# Shaping an antibody against 14 kDa phosphohistidine phosphatase

The starting design is an antibody Fv with no reliably modelled position on its target, the 14 kDa phosphohistidine phosphatase. All structures and binding outcomes here come from computation, not measurement.

Target sequence: MSALESVAEVQIDPDGVFKYILLSVTAGKSEQHRVIVRGTKSAEYHNHIFEKVNPEIQALGLECKCLGGGKIEHNSKDKKIRIFGESTGYGKADHSVAAEKLKKAYSDYEVTWSDDKK

Starting design: VH: EVQLVQSGAEVKKPGESLKISCKGSGYSIILDFVGWVRQMPGKGLEWMGDIFIEVSLKTYSEKFKVQVTISADKSISTAYLQWSSLKASDTAMYYCAREMDSSGPYGGGQYAYWGQGTLVTVSS VL: DIVMTQTPLSLSVTPGQPASISCRSSQSVVDENGINLLHWYLQKPGQSPQLLIYKASNRASGVPDRFSGSGSGTDFTLKISRVEAEDVGVYYCSQSLFGLPTFGQGTKVEIK

Folding the sequences together gives this model.
Amino acid sequence: MSALESVAEVQIDPDGVFKYILLSVTAGKSEQHRVIVRGTKSAEYHNHIFEKVNPEIQALGLECKCLGGGKIEHNSKDKKIRIFGESTGYGKADHSVAAEKLKKAYSDYEVTWSDDKK
Amino acid sequence: EVQLVQSGAEVKKPGESLKISCKGSGYSIILDFVGWVRQMPGKGLEWMGDIFIEVSLKTYSEKFKVQVTISADKSISTAYLQWSSLKASDTAMYYCAREMDSSGPYGGGQYAYWGQGTLVTVSS
Amino acid sequence: DIVMTQTPLSLSVTPGQPASISCRSSQSVVDENGINLLHWYLQKPGQSPQLLIYKASNRASGVPDRFSGSGSGTDFTLKISRVEAEDVGVYYCSQSLFGLPTFGQGTKVEIK
């Protein structure tokens, strides 16, 4: 298993409304890449997520770049995930990409997204 | 030492198509947001949009999103700006630019590296 | 769009004297981290723009310390403590909030 393949596509907190970012993770300047989703309640700002994730990725010999941010509303009781919002610093993520990743990881959930700020 | 190299000047007629290019000299721009900036003769700078080449993630200025197409060819690390039908009002200098390296503090939005510009002249 | 307004639009300076350029935004350019997403560029005659100051007050690599930036929220200032001949050109402020940059109209600086 390559270092790139070892990076989980999705890591989000189980419940609540919290910030998330999309990242591109690559093995040097090759064509090999992954787009990953990271979100946590502990992040006061989108940059806090990047600051946590980036060193972990670099330790694997990989590079990453933030592709934008937003928010996730995760309701495990109702099995619903809603993706929305944006980062003032990083801009709006492509929520449809995040939704596809989340649908794969949470296959029994209703996953929705919008370009709304709220 | 980071250089963005753009395609050469163009002289075109109204209604013709055009695609201009931007490529990193001695490095790949695949992992960067590459922006396009217009400067009309004697005027200031106008942001047109950007692309993150690796995944073709695009953002356009509202003013330009129906006037131009931003694209890339990942295999040759090249970004493009394209018109399907040029107008005389498209006469301008067009710059590509790249954001400051992400290894520094919280990045985004500051263009530290600029191409030499591509002059596009559209006249009948 | 966030409108960036520069004053003055033109400035004629005796070599060795200070210069000051104001930039005002139509709304706050402070991001969620409290960072002012306001940048300054210089375009010398016949050249591409170059980054001078990023995030209100940080000098870009290779920029002399006679250049300084200040301000917050909606009001920003670029200062040149002693103008030199190579400082001639058009200065632009730019904001990058939401990843949607806009530029001021530019300030032309000349030596008299």
């Amino acid at each position: 298993m390559s270092a790139l393949e070892s990076v989980a596509e999705v890591q989000i907190d189980p419940d609540g409304v919290f910030k998330y970012i999309l990242l591109s993770v690559t093995a040097g300047k090759s064509e090999q890449h992954r787009v990953i989703v990271r979100g946590t309640k502990s992040a006061e700002y989108h940059n806090h997520i990047f600051e946590k994730v980036n060193p972990e990725i670099q330790a694997l010999g990989l590079e990453c770049k933030c592709l934008g941010g937003g928010k996730i509303e995760h309701n495990s009781k109702d099995k619903k995930i809603r993706i929305f919002g944006e980062s003032t610093g990083y801009g709006k993520a492509d929520h449809s990409v995040a939704a596809e990743k989340l649908k794969k990881a949470y296959s029994d959930y209703e996953v929705t997204w919008s370009d709304d700020k709220k | 030492e980071v250089q963005l190299v753009q395609s050469g000047a163009e002289v075109k007629k109204p209604g013709e198509s055009l695609k201009i290019s931007c490529k990193g000299s001695g490095y790949s721009i695949i992992l960067d947001f590459v922006g396009w900036v217009r400067q009309m003769p004697g005027k200031g700078l106008e942001w047109m949009g950007d692309i993150f080449i690796e995944v073709s993630l695009k953002t356009y200025s509202e003013k330009f999103k129906v006037q131009v197409t931003i694209s890339a060819d990942k295999s040759i690390s090249t970004a493009y700006l394209q018109w399907s039908s040029l107008k005389a009002s498209d006469t301008a200098m067009y710059y590509c630019a790249r954001e400051m390296d992400s290894s520094g503090p919280y990045g985004g939005g500051q263009y530290a590296y600029w191409g030499q510009g591509t002059l596009v002249t559209v006249s009948s | 769009d966030i409108v960036m307004t520069q004053t003055p639009l033109s400035l004629s300076v005796t070599p060795g004297q200070p210069a000051s350029i104001s930039c005002r935004s139509s709304q706050s350019v402070v991001d969620e981290n409290g960072i002012n997403l306001l940048h300054w560029y210089l375009q010398k005659p016949g050249q591409s723009p170059q980054l001078l100051i990023y995030k209100a007050s940080n000098r870009a690599s290779g920029v002399p310390d006679r250049f300084s930036g200040s301000g917050s929220g909606t009001d920003f200032t670029l200062k040149i403590s002693r103008v030199e001949a190579e400082d001639v050109g058009v200065y632009y402020c730019s904001q990058s909030l939401f990843g949607l940059p806009t530029f001021g109209q530019g300030t032309k600086v000349e030596i008299k």

Binder residues are marked HC (heavy chain) or LC (light chain), and unmarked residues belong to the target. Numbering runs sequentially along each chain. The incumbent is the best design so far, and each new design is built from it.

## 1. LC L97N

LC Leu97, in CDR-L3, has no assignable contacts. Does asparagine make a tighter or a looser binder? Looser, by prediction, so the start remains the incumbent. Neither version settles into a dependable pose, leaving the cause unclear.

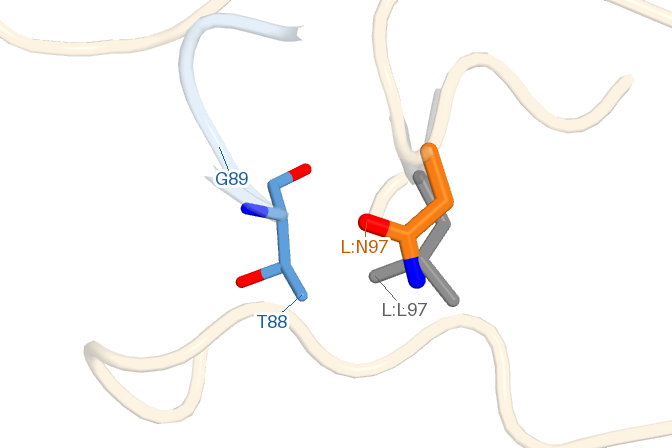
LC L97N beside Thr88 and Gly89, with the old side chain gray, the new one orange and target residues blue. The close-ups each come from a single predicted structure, whose polar contacts are dashed; the description keeps to bonds found in a majority of the models.

## 2. HC F33M and LC E32L/F98K

These swaps fall in CDR-H1, CDR-L1 and CDR-L3, where the old contacts are unknown. How do they change binding? They are predicted to erode it and are dropped. The pose stays uncertain, and no single swap can be blamed.

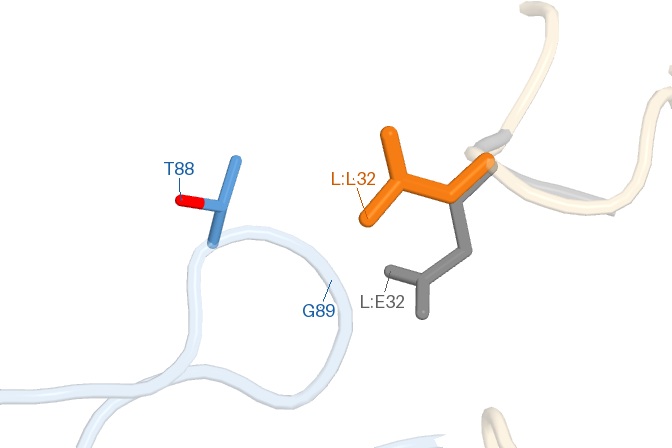
LC E32L near Thr88 and Gly89, with the old binder overlaid on the new pose.

## 3. HC E54L

HC Glu54, in CDR-H2, also has no known partner. How does the leucine variant bind compared with the incumbent? Far more tightly in the model, and it becomes the incumbent.

A credible pose appears, with HC Leu54 against His33 on a target strand. That surface probably suits a nonpolar side chain better than a carboxylate, which is costly to remove from water.

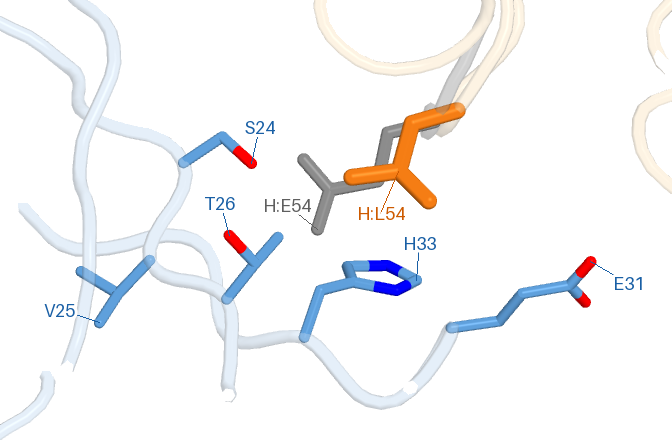
HC E54L among Ser24, Thr26, Glu31 and His33.

## 4. HC P105E

HC Pro105, in CDR-H3, hydrogen-bonds to Tyr90 through its backbone. Is binding weaker or stronger with glutamate? Stronger, as computed, and the swap is kept.

The glutamate has no lasting target contact, and LC Asn33 loses a bond to Asn47. However, HC Tyr106 now rests against Tyr90 and HC Tyr27 against Ser30. Removing proline's rigid ring may let the loop settle better.

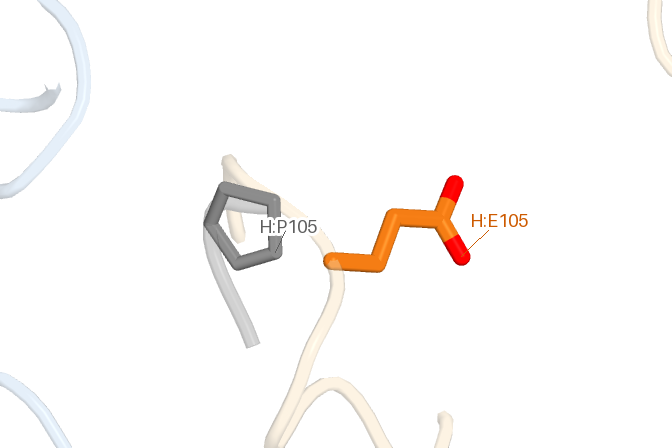
HC P105E, with the old binder overlaid on the new pose and no target residue near enough to draw.

## 5. HC Y106T and LC L97S

HC Tyr106 lies against Asn47, Gly89 and Tyr90, and LC Leu97 against Thr88. Is the design tighter or looser with two small polar replacements? Neither: predicted affinity roughly matches the incumbent, which stays.

The new residues only graze Tyr90 and Thr88, and LC Glu32 loses its bonds to Thr88. Other contacts may compensate: LC Glu32 forms a salt bridge with Lys19, the HC Gly104 backbone bonds to Tyr90, and LC Asn33 regains Asn47.

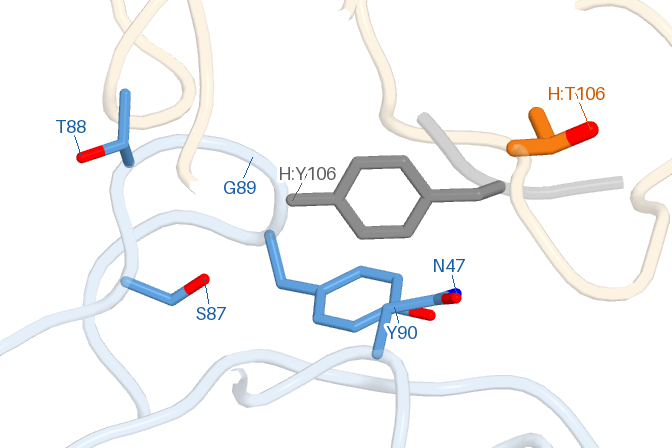
HC Y106T beside Asn47, Gly89 and Tyr90.

## 6. HC L54G and LC L97N

HC Leu54 touches Glu31 and His33, while LC Leu97 touches Thr88. What does replacing both do to binding? It sharply erodes modelled binding, so both leucines stay.

HC Gly54 makes a backbone bond to His33, and LC Asn97 scarcely reaches Thr88. Lost nonpolar packing is the likely cost, despite new contacts from HC Val55 and HC Leu57, but each swap's share is unknown.

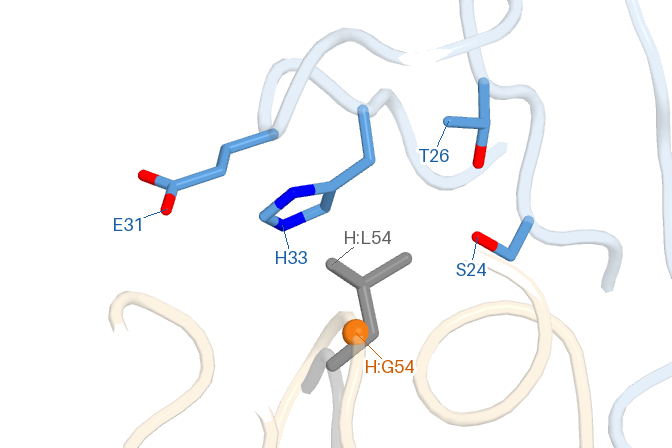
HC L54G with Ser24, Thr26, Glu31 and His33.

## 7. LC E32Q/N33Q

LC Glu32 nestles against Tyr45 and His46 and hydrogen-bonds to His46 and Thr88. LC Asn33 also touches Tyr45. How does a design with two glutamines compare? It is predicted to bind more weakly, and the incumbent holds.

LC Gln33 still meets Tyr45, but LC Gln32 retains only Thr88. An amide may be a poor substitute for a charged group that accepts hydrogen bonds on both oxygens, though either swap could contribute.

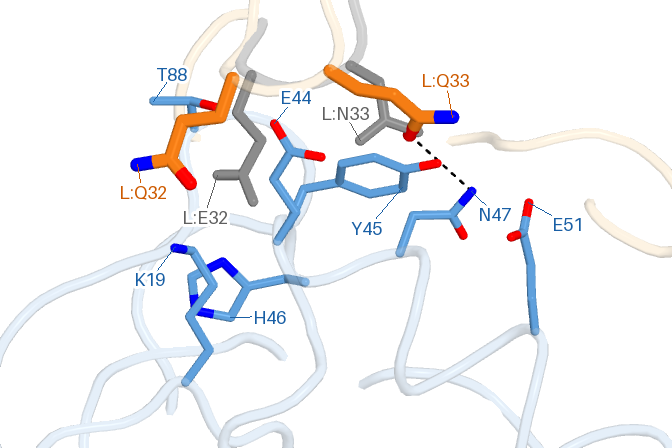
LC E32Q/N33Q near Lys19, Tyr45, His46 and Thr88.

## 8. LC E32V

Here only LC Glu32, the partner of Tyr45, His46 and Thr88, changes. Weaker or stronger with valine? Much weaker, by prediction, and the swap is discarded.

The binder can no longer be placed with confidence. Valine's side chain cannot hydrogen-bond, which suggests that this polar network anchors the light chain.

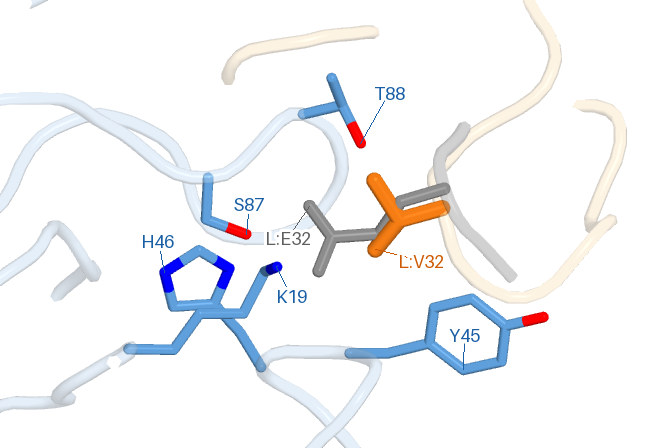
LC E32V overlaid on the earlier design's pose, near Lys19, Tyr45, His46 and Thr88.

## 9. HC L31K/L57Q

HC Leu31, in CDR-H1, brushes Thr26, Ser30 and Lys65. HC Leu57, in CDR-H2, sits against Leu67. Do polar replacements give a tighter or a looser binder? Tighter, in the model, and both are carried forward.

HC Lys31 lies along Thr26, bonds to the Gly28 backbone and forms a salt bridge with Glu63. HC Gln57 still touches Leu67 and adds a bond to its backbone. Both combine packing with a polar tip, which plausibly outweighs lost contacts with the loop from Lys29 to Glu31.

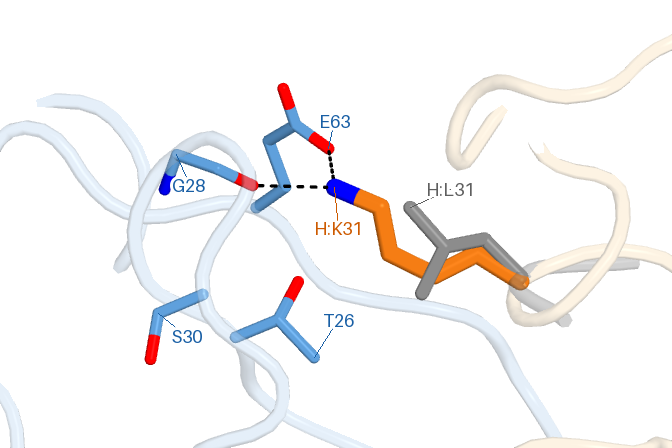
HC L31K with Thr26, Gly28, Ser30 and Glu63.

## 10. HC D32Y and LC D31A/E32D

HC Asp32 has no stable partner, LC Asp31 touches Thr88, and LC Glu32 holds Tyr45, His46 and Thr88. How do these swaps change binding? They boost predicted binding, making this the incumbent.

LC Asp32 keeps all three partners and adds a salt bridge with Lys19. LC Ala31 still meets Thr88, HC Tyr32 skims Lys65, and CDR-H3 gains bonds to His46, Asn47 and Tyr90. The shorter acid may fit better, but the credit belongs to the set.

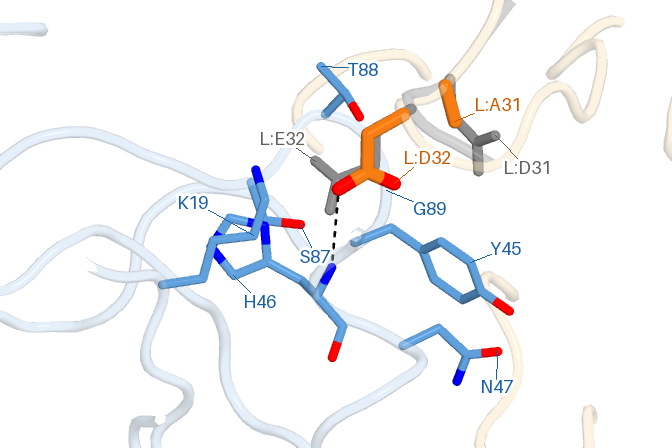
LC D31A/E32D beside Lys19, Tyr45, His46 and Thr88.

## 11. HC G104L

The HC Gly104 backbone bonds to Asn47 and Tyr90. How does the design bind with leucine there? About as the incumbent does, by prediction, so glycine stays.

Leucine gives up those bonds and only brushes Phe50, and some contacts with Lys65 vanish. HC Ser103 perhaps offsets this by meeting Phe50 and bonding to the Cys66 backbone.

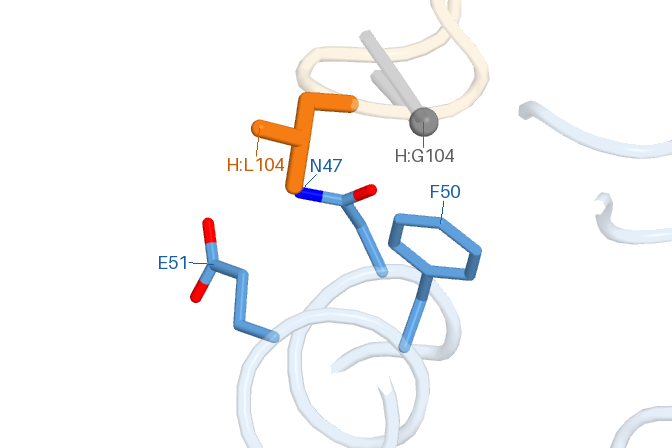
HC G104L near Asn47, Phe50 and Glu51.

## 12. HC E99D/S103V and LC A31Y

In CDR-H3, HC Glu99 forms a salt bridge with Lys65 and HC Ser103 grazes Phe50. LC Ala31 rests on Thr88. Weaker or stronger with all three replaced? Far weaker, as modelled, and none is kept.

Both HC positions lose touch with the target. LC Tyr31 spreads over Asn47, Thr88 and Gly89, while HC Gly104 loses its bond to Asn47 and HC Tyr106 its bond to His46. The added ring may crowd CDR-H3, although its effect is not isolated.

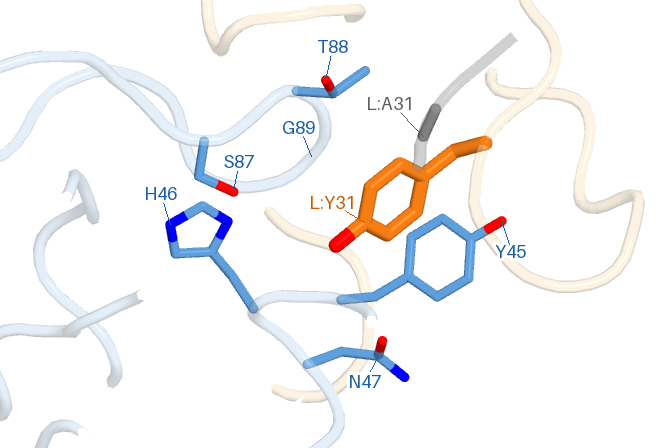
LC A31Y among His46, Asn47, Thr88 and Gly89.

## 13. HC F52Y and LC V30E

HC Phe52, in CDR-H2, covers Ser24, Lys65 and Leu67, while LC Val30 has no persistent contact. Is this variant tighter or looser? Neither: computed affinity is about level, and the incumbent stays.

HC Tyr52 covers the same residues and LC Glu30 finds no partner, so the interface seems little disturbed.

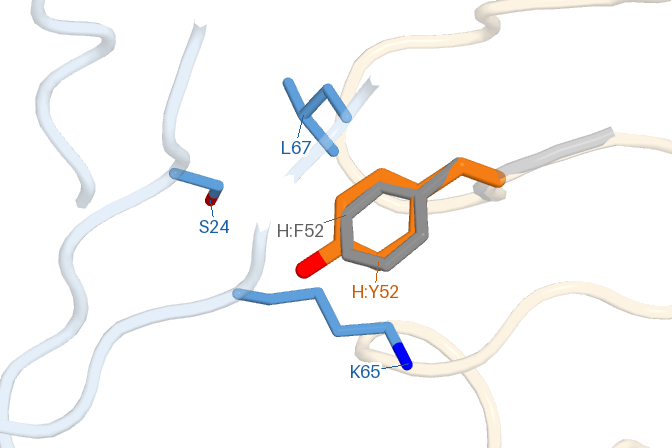
HC F52Y with Ser24, Lys65 and Leu67.

## 14. HC L54E/E99S and LC D32E

HC Leu54 touches Glu31 and His33, HC Glu99 pairs with Lys65, and LC Asp32 engages Lys19, Tyr45, His46 and Thr88. What do these swaps do to binding? They are predicted to erode it severely and are dropped.

The salt bridges to Lys65 and Lys19 disappear. HC Glu54 keeps His33 and bonds to Ser24, but leaves Glu31. Design 3 makes this glutamate a likely contributor, though the other swaps may add to the loss.

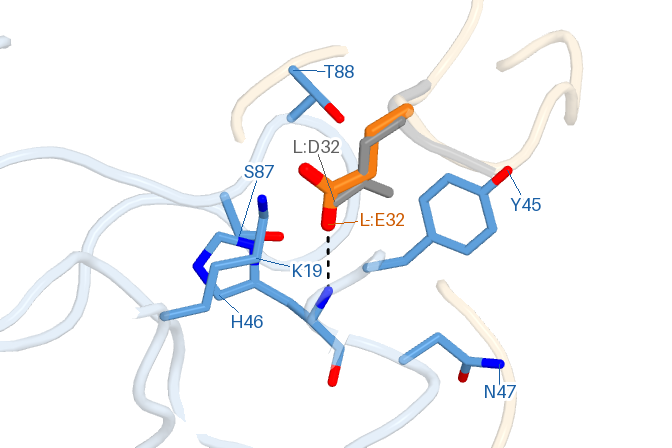
LC D32E beside Lys19, Tyr45, His46 and Thr88.

## 15. HC S103R

HC Ser103 makes only glancing contact with Phe50. How does the arginine variant compare? It is expected to bind much like the incumbent and is not adopted. Arginine also just skims Phe50, so its extra length and charge probably remain in solvent.

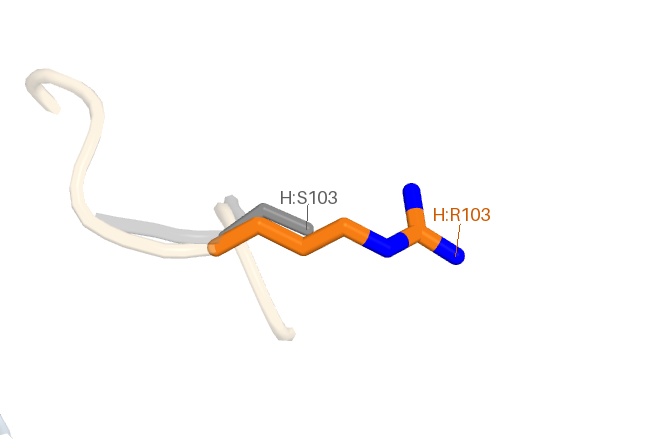
HC S103R, with no target residue close enough to show.

## 16. HC E99D

HC Glu99, the partner of Lys65, is shortened by one carbon. Weaker or stronger? Neither, by prediction, and glutamate stays.

The salt bridge goes, as does the bond from HC Gly104 to Tyr90, so both appear dispensable here. The loss in design 12 therefore probably involves its other swaps, alone or in combination with this one.

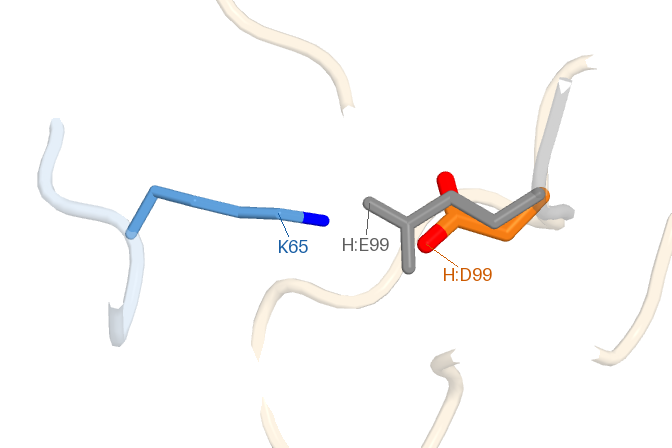
HC E99D near Lys65.

## 17. HC F52Y

HC Phe52, lying over Ser24, Lys65 and Leu67, now changes alone. Does tyrosine make the binder tighter or looser? Neither: modelled affinity is about the same, and phenylalanine stays.

The ring keeps its contacts and gains a hydrogen bond to Ser24, which may merely repay the cost of taking a hydroxyl out of water.

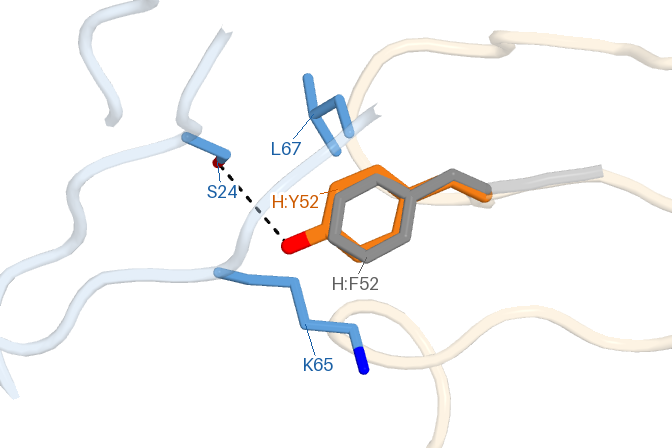
HC F52Y beside Ser24, Lys65 and Leu67.

## What this target wants

Design 10 is the best overall and is predicted to bind far more tightly than the start, in a confidently modelled pose. It carries HC L31K/D32Y/E54L/L57Q/P105E and LC D31A/E32D.

Final design: VH: EVQLVQSGAEVKKPGESLKISCKGSGYSIIKYFVGWVRQMPGKGLEWMGDIFILVSQKTYSEKFKVQVTISADKSISTAYLQWSSLKASDTAMYYCAREMDSSGEYGGGQYAYWGQGTLVTVSS VL: DIVMTQTPLSLSVTPGQPASISCRSSQSVVADNGINLLHWYLQKPGQSPQLLIYKASNRASGVPDRFSGSGSGTDFTLKISRVEAEDVGVYYCSQSLFGLPTFGQGTKVEIK

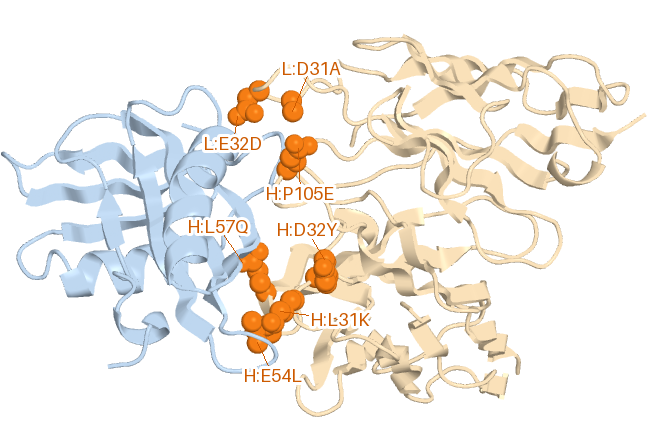
The whole final complex, with the target pale blue, the binder pale orange and side chains that differ from the start as orange spheres.

Along the target's strands, the predictions most clearly favor nonpolar HC Leu54 against His33. HC Val55 joins it there, while the rings of HC Phe33 and HC Phe52 cover Lys65 and Leu67. Long polar side chains are favored as a pair, with HC Lys31 reaching Glu63 and HC Gln57 the Leu67 backbone.

Around Lys19, His46 and Thr88, the predictions favor an acid at LC position 32, with the best design placing aspartate beside small LC Ala31. LC Leu97 and LC Phe98 pack against Thr88, and HC Gly104 and HC Tyr106 engage Asn47 and Tyr90. Between those two HC residues, glutamate is preferred to proline.

The predictions argue against glutamate at HC position 54, valine at LC position 32 and asparagine at LC position 97. Glycine at HC position 54 and a bulky ring at LC position 31 are also suspect, though seen only in combined swaps. The single swaps at HC positions 52, 99, 103 and 104 leave predicted binding about level, even when a hydrogen bond or salt bridge comes or goes.